# A nanobody against 14 kDa phosphohistidine phosphatase

The starting design is a nanobody that rests its CDR2 loop along a helix of the target, 14 kDa phosphohistidine phosphatase, while CDR1 and CDR3 reach neighbouring loops. All structures and outcomes here are computed, and none has been checked by experiment.

Target sequence: MAAAEAEALGRVADVEIDGGGVFKYVLLRVRPRRAGAAGKEVVRGHGWAEYHADIYDKAAAELERQGLDCECLGGGRISHQHEEKKIHVYGYSVGFGRANHSVTTEKLKAKYPDYEITWADEGY

Starting design: QWQLVESGGGLVQAGGSLRLSCTASGFTFSENQKGWYRQTAGNEREWVAFITKSGYTAYADSVKGRFTISRDNAKNTVYLQMNSLKPEDTAVYYCATVIKIGGNEYLYWGQGTPVTVSS

Computed backbone of the complex, before any changes:
Amino acid sequence: MAAAEAEALGRVADVEIDGGGVFKYVLLRVRPRRAGAAGKEVVRGHGWAEYHADIYDKAAAELERQGLDCECLGGGRISHQHEEKKIHVYGYSVGFGRANHSVTTEKLKAKYPDYEITWADEGY
Amino acid sequence: QWQLVESGGGLVQAGGSLRLSCTASGFTFSENQKGWYRQTAGNEREWVAFITKSGYTAYADSVKGRFTISRDNAKNTVYLQMNSLKPEDTAVYYCATVIKIGGNEYLYWGQGTPVTVSS
């Protein structure tokens, strides 16, 4: 059980965001259900979401089926300008609070190493 | 008129329990995220717990294992079961729901219910 959950955690993508546009995102901590286990932060952002909680609900349901728990660490918005290779992370979730955008940005830099990626606490 | 009305607050000894309720009146209760917040004198409101429309819950670190949020959509009510209360839990407790106006999210607040935990 613990070994299967550790393997599942390793396969969870650090970043799943839409390929372009301005959309809501949440920063999540994903952990195996076993107490005291280390986890990782992941970024999820989608334009289909009417609320930040919609993204959280989808992610939580998917992770639960893999024996993983997830905690929302806050949210914001992402502006993904794919043609210009620019991403800006900003704002906050009214329901979950502001994510630590610097953590989100580091995750994004790993996936998009050729992009200009910036963040700000301002905006909505 | 639309209201979220909290109830169930009061004075309780440390180690005791209270159950807060928050009932919507005058409008269809949204199935969107519901939350509890609290405010002590001189501080900003702090988040305590939320419950999503799919029923997933989360809690501030300071209350994990002691507080449980739940809801009854048929009664338009969200609850906060508070166990093992500590003096630092003393605050005015507010329920809130996330609404959208003009494409932006906002918290719509209740009136608050005071909770005092004596040592």

Numbering is sequential along each chain. Binder Thr52, Ser54 and Tyr56 meet the target helix around Asp57. Binder Gln33 and Leu107 touch the target's Val94–Phe96 loop, and binder Glu105 hydrogen-bonds to target His52. Each round edits the best binder so far, the incumbent.

## The helix and its neighbouring loops

Round 1. What do Asn32His, Lys53Arg, Tyr56Trp and Thr57Asn do together?

Prediction: Predicted binding is reduced. The original residues hydrogen-bond to target Tyr51 and Glu64 and form a salt bridge with target Asp54. The variant cannot be placed reliably, and no single edit can be blamed.

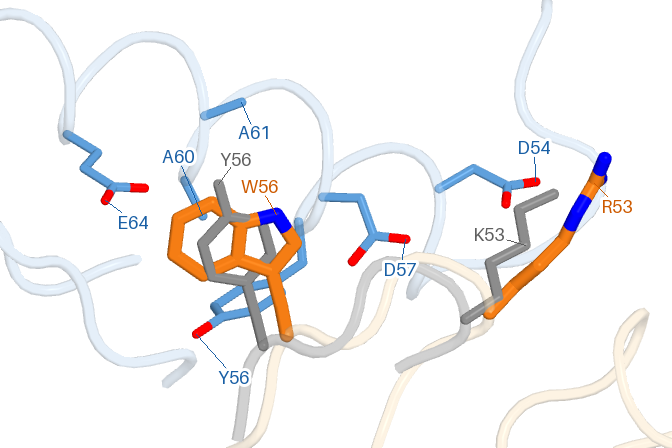
Tyr56Trp and Lys53Arg near target Asp54, Asp57 and Glu64, with old side chains gray, new ones orange and target residues blue. In every panel, a dashed line is a polar contact in that particular model; the text goes by what most predictions agree on, which may be fewer bonds.

Round 2. How does Gln33Asn fare?

Prediction: Predicted affinity falls. Glutamine lies against target Ala53, Gly95 and Phe96 and hydrogen-bonds to the Gly95 backbone. Asparagine, one carbon shorter, may not reach, though its pose is uncertain.

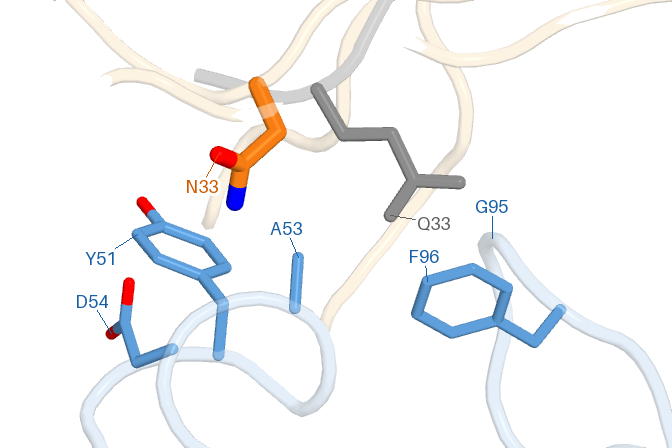
Gln33Asn near target Ala53, Gly95 and Phe96.

Round 3. What follows from Asn32Arg?

Prediction: The variant is a poorer predicted binder. A long, charged side chain replaces the small amide bonded to target Tyr51, and no dependable pose shows where it goes.

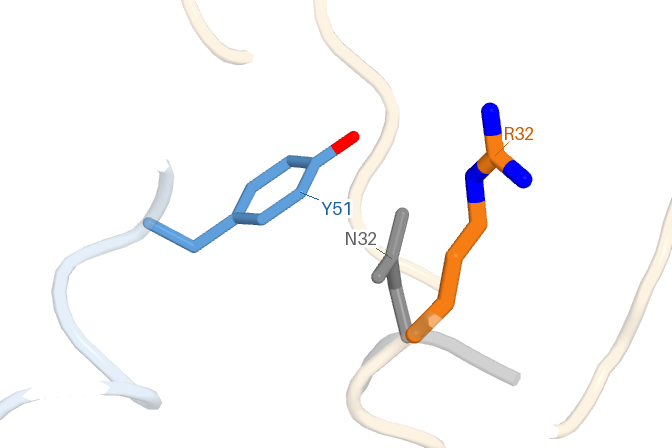
Asn32Arg beside target Tyr51.

Round 4. What does Ser54Leu do?

Prediction: Predicted binding is much stronger, and the edit is kept. Like serine, leucine touches target Asp57, but it hydrogen-bonds through its backbone. Elsewhere, binder Val98 gains contact with target Val94 and binder Gly103 bonds to target Arg77, while a salt bridge to target Glu71 is lost. The larger nonpolar side chain may help reseat the binder.

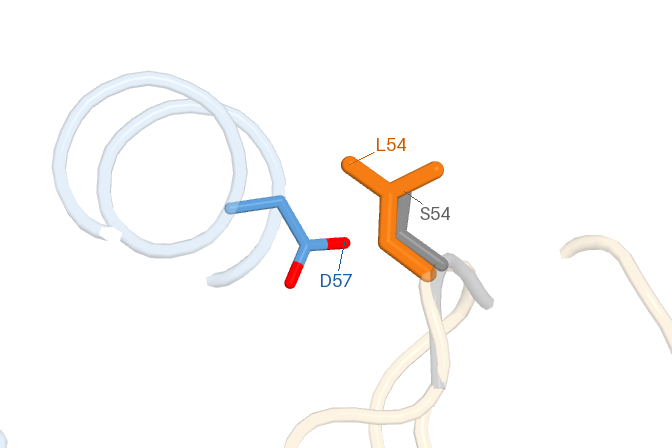
Ser54Leu beside target Asp57.

## The CDR3 and CDR1 contacts

Round 5. What happens with Leu107Ala?

Prediction: Predicted affinity falls sharply. Leucine makes a hydrophobic contact with target Val94 that alanine is probably too short to keep, although the variant has no reliable pose.

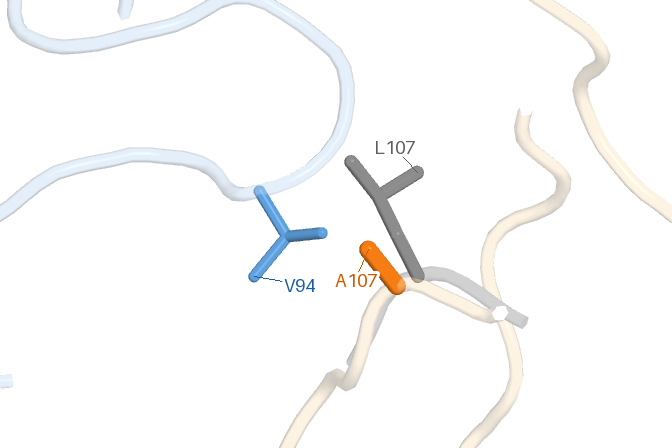
Leu107Ala beside target Val94.

Round 6. How does Gly103Glu compare?

Prediction: Predicted binding is improved, and Glu103 joins the incumbent. Both residues bond to target Arg77 through the backbone, so the contacts do not explain the gain. Glutamate might stiffen the loop or complement the nearby positive charge.

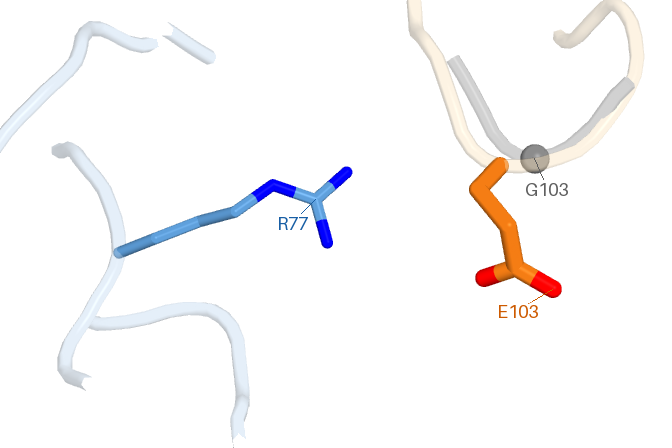
Gly103Glu beside target Arg77.

Round 7. What does Asn32Arg do in this incumbent?

Prediction: Predicted binding is much weaker. Asparagine now only grazes target Tyr51, whereas arginine hydrogen-bonds to it, but binder Val98 loses target Val94. Both arginine results suggest that its bulk or charge fits poorly here.

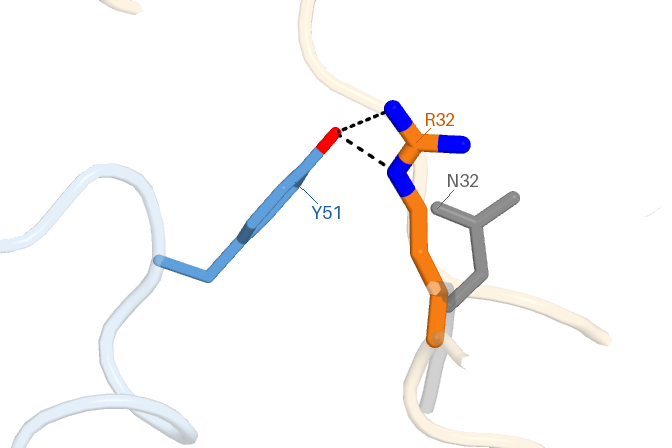
Asn32Arg beside target Tyr51.

Round 8. And Gln33Asn in this incumbent?

Prediction: Predicted binding is greatly reduced. Asparagine keeps target Ala53 but loses Gly95 and Phe96, including the backbone hydrogen bond. With these neighbours, glutamine's reach appears to matter.

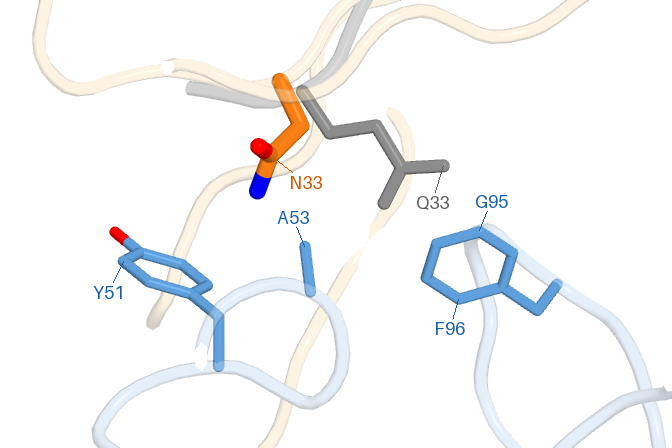
Gln33Asn near target Ala53, Gly95 and Phe96.

Round 9. What comes of Tyr106Trp?

Prediction: Predicted binding is about unchanged, so tyrosine stays. It only brushes target Val94 and Tyr124, and tryptophan brushes Val94 alone, suggesting a peripheral position.

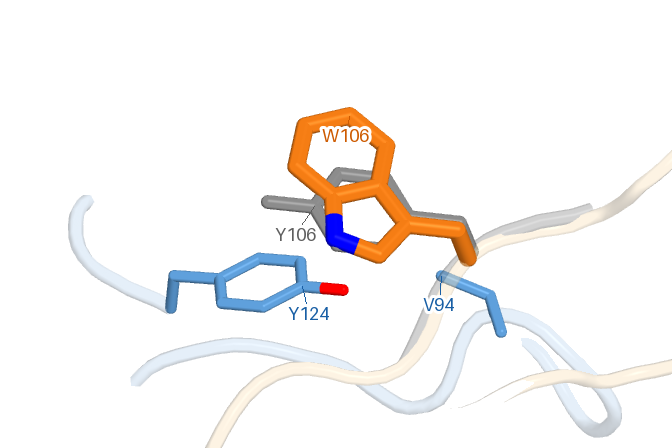
Tyr106Trp near target Val94 and Tyr124.

## Across the binding face

Round 10. How do Thr52Leu, Leu54Tyr, Tyr56Met and Glu105Ser fare together?

Prediction: The variant is a far poorer predicted binder. The edits replace side chains that hydrogen-bond to target Asp57, Glu64 and His52. Losing these polar anchors is a plausible cause, but the new arrangement is uncertain.

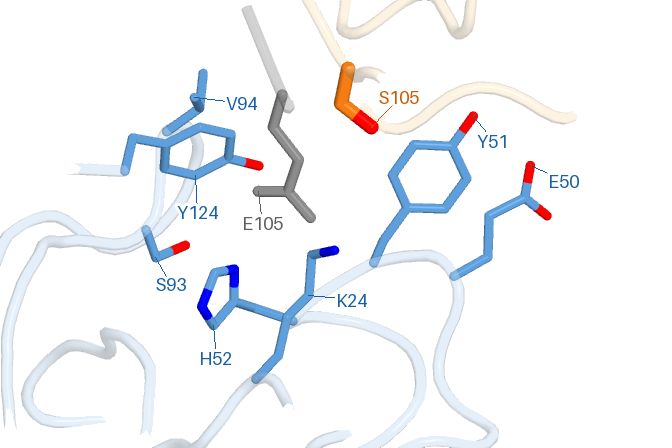
Glu105Ser near target Lys24, Tyr51, His52 and Val94.

Round 11. What about Phe50Ile, Tyr56Phe, Val98Ile and Lys100Ser?

Prediction: Predicted affinity falls steeply. Binder Phe56 still lies on the helix but lacks the hydroxyl that bonds to target Glu64. Binder Gln33 also loses target Gly95 and Phe96. New contacts from both isoleucines to Gly95, and from the serine backbone to target Tyr51, apparently do not compensate.

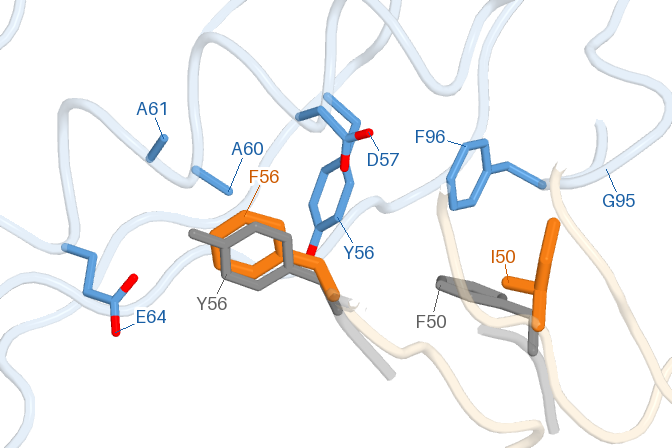
Tyr56Phe and Phe50Ile near target Tyr56, Glu64, Gly95 and Phe96.

Round 12. What does Lys100Arg do?

Prediction: Predicted affinity holds about level, and lysine stays. Arginine keeps contact with target Glu50 and Tyr51 and adds a salt bridge to Glu50. The cost of shedding water may offset that pairing.

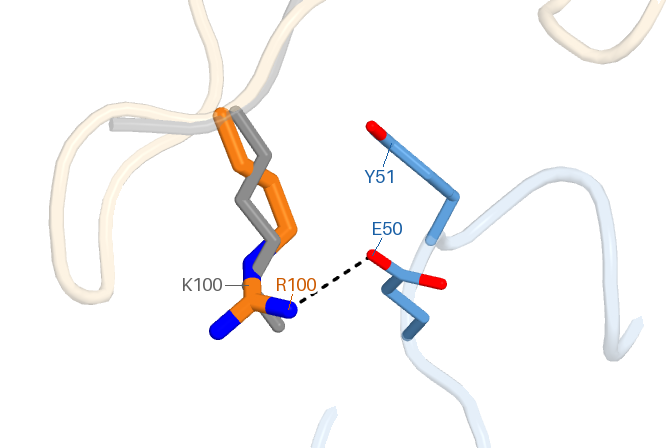
Lys100Arg near target Glu50 and Tyr51.

Round 13. How does Phe50Leu fare?

Prediction: Predicted binding is essentially unchanged, and phenylalanine stays. Either side chain rests against target Phe96, so nonpolar bulk seems sufficient without an aromatic ring.

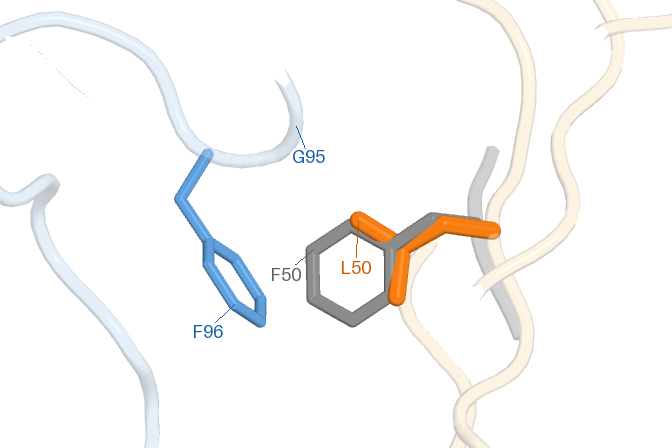
Phe50Leu near target Gly95 and Phe96.

Round 14. What follows from Glu103Asn?

Prediction: The variant is a comparable predicted binder, so glutamate stays. The backbone bond to target Arg77 persists. Since neutral asparagine does about as well, replacing flexible glycine may matter more than adding charge.

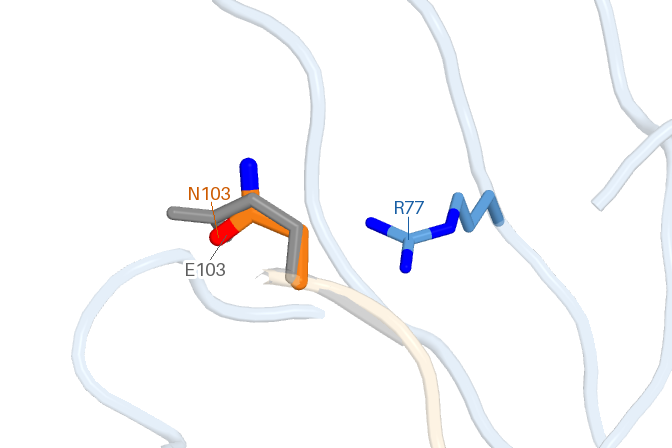
Glu103Asn beside target Arg77.

Round 15. What do Gln33Lys, Thr52Asn, Lys100Tyr and Asn104Phe do together?

Prediction: Predicted binding is far weaker. The replaced residues span all three CDRs, contacting target Gly95, Asp57, Tyr51 and Tyr124 among others. With no trustworthy pose, the cause remains unresolved.

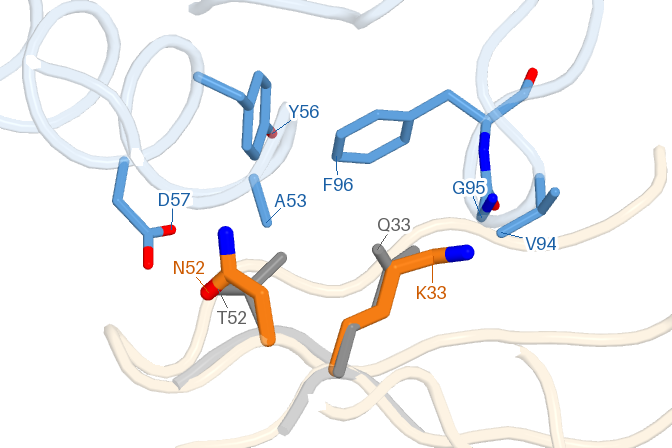
Gln33Lys and Thr52Asn, laid onto the incumbent's pose, near target Ala53, Asp57, Gly95 and Phe96.

## The helix face and the Val94 loop

Round 16. How does Leu54Val compare?

Prediction: Predicted affinity falls. Valine still touches target Asp57 but loses the backbone hydrogen bond to it. Leucine's advantage over both serine and valine may therefore depend on length and shape as well as hydrophobicity.

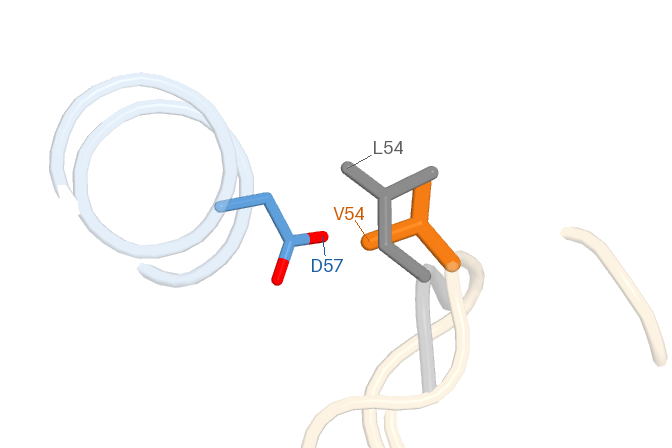
Leu54Val beside target Asp57.

Round 17. What happens with Tyr56Arg?

Prediction: Predicted binding is reduced. Arginine lies along the helix and forms salt bridges with target Asp57 and Glu64, so the contacts alone do not explain the loss. Tyrosine's rigid, hydroxyl-tipped ring may suit this surface better than a flexible charged chain.

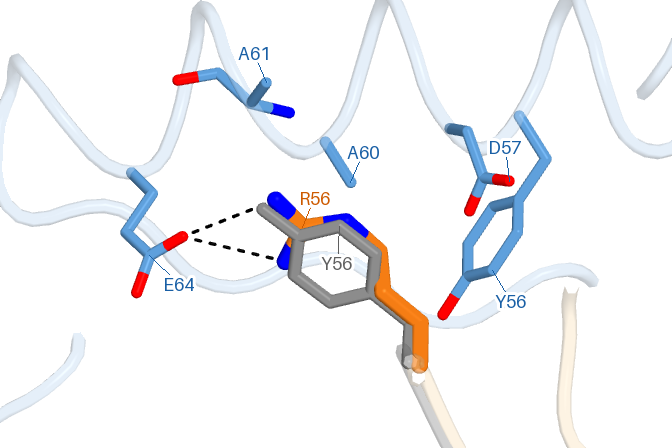
Tyr56Arg near target Tyr56, Asp57, Ala60 and Glu64.

Round 18. What comes of Gln33Asn, Lys34Phe, Lys100Ser and Leu107Ala together?

Prediction: Predicted affinity rises, and all four edits are kept. Binder Asn33 retains only target Ala53, and binder Ala107 scarcely reaches target Val94. However, the binder's framework residues Tyr37 and Trp47 now hydrogen-bond to the backbones of target Val94 and Gly95. Binder Ser100 removes a positive charge near target Lys24 and bonds through its backbone to target Tyr51. Neither residue at binder position 34 makes steady target contact.

Gln33Asn and Leu107Ala each weaken predicted binding alone. In this combination, smaller side chains may let the target loop settle against the framework, but no edit can be credited separately.

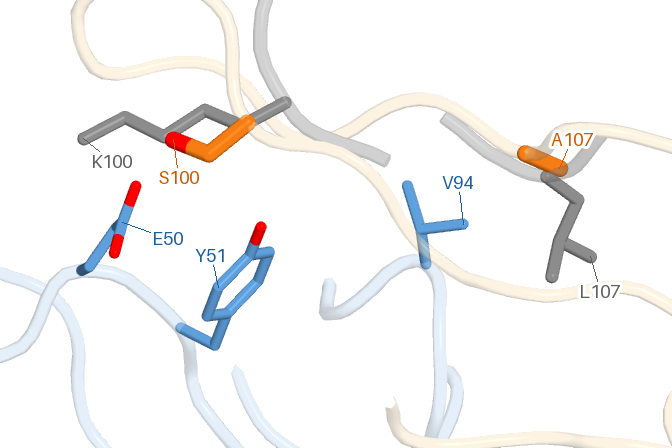
Lys100Ser and Leu107Ala near target Glu50, Tyr51 and Val94.

## The whole interface

The best design overall comes from round 18 and carries Gln33Asn, Lys34Phe, Ser54Leu, Lys100Ser, Gly103Glu and Leu107Ala. It is a far better predicted binder than the start, with a confidently modelled interface.

Final design: QWQLVESGGGLVQAGGSLRLSCTASGFTFSENNFGWYRQTAGNEREWVAFITKLGYTAYADSVKGRFTISRDNAKNTVYLQMNSLKPEDTAVYYCATVISIGENEYAYWGQGTPVTVSS

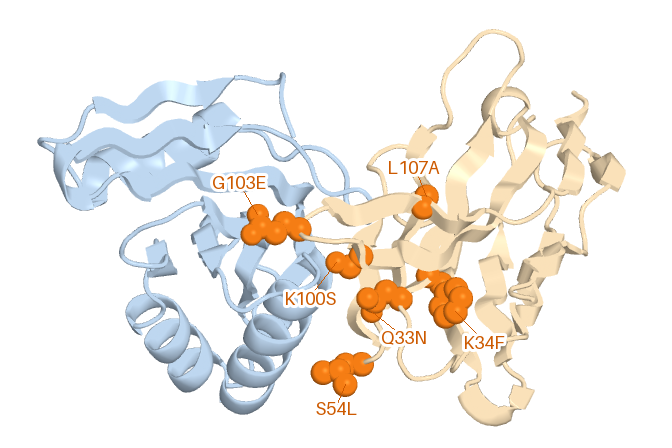
The final complex, with the target pale blue, the binder pale orange and side chains that differ from the start as orange spheres.

Along the target helix, the predictions favor leucine at binder position 54 and tyrosine at 56, whose hydroxyl reaches target Glu64. Binder Thr52 adds a hydrogen bond to target Asp57, and either phenylalanine or leucine at binder position 50 covers target Phe96.

In CDR3, they favor glutamate or asparagine over glycine at 103, where the backbone meets target Arg77. The best design also places binder Val98 and Ser100 against target Tyr51 and keeps binder Glu105 bonded to target His52, although these residues are not tested singly.

At the target's Val94–Phe96 loop, they favor either the reach of binder Gln33 and Leu107 or, better, the combined edits that bring in framework hydrogen bonds. They argue against shortening either residue alone, against arginine at binder positions 32 and 56, and against replacing several polar anchors at once. An added salt bridge does not by itself ensure stronger predicted binding.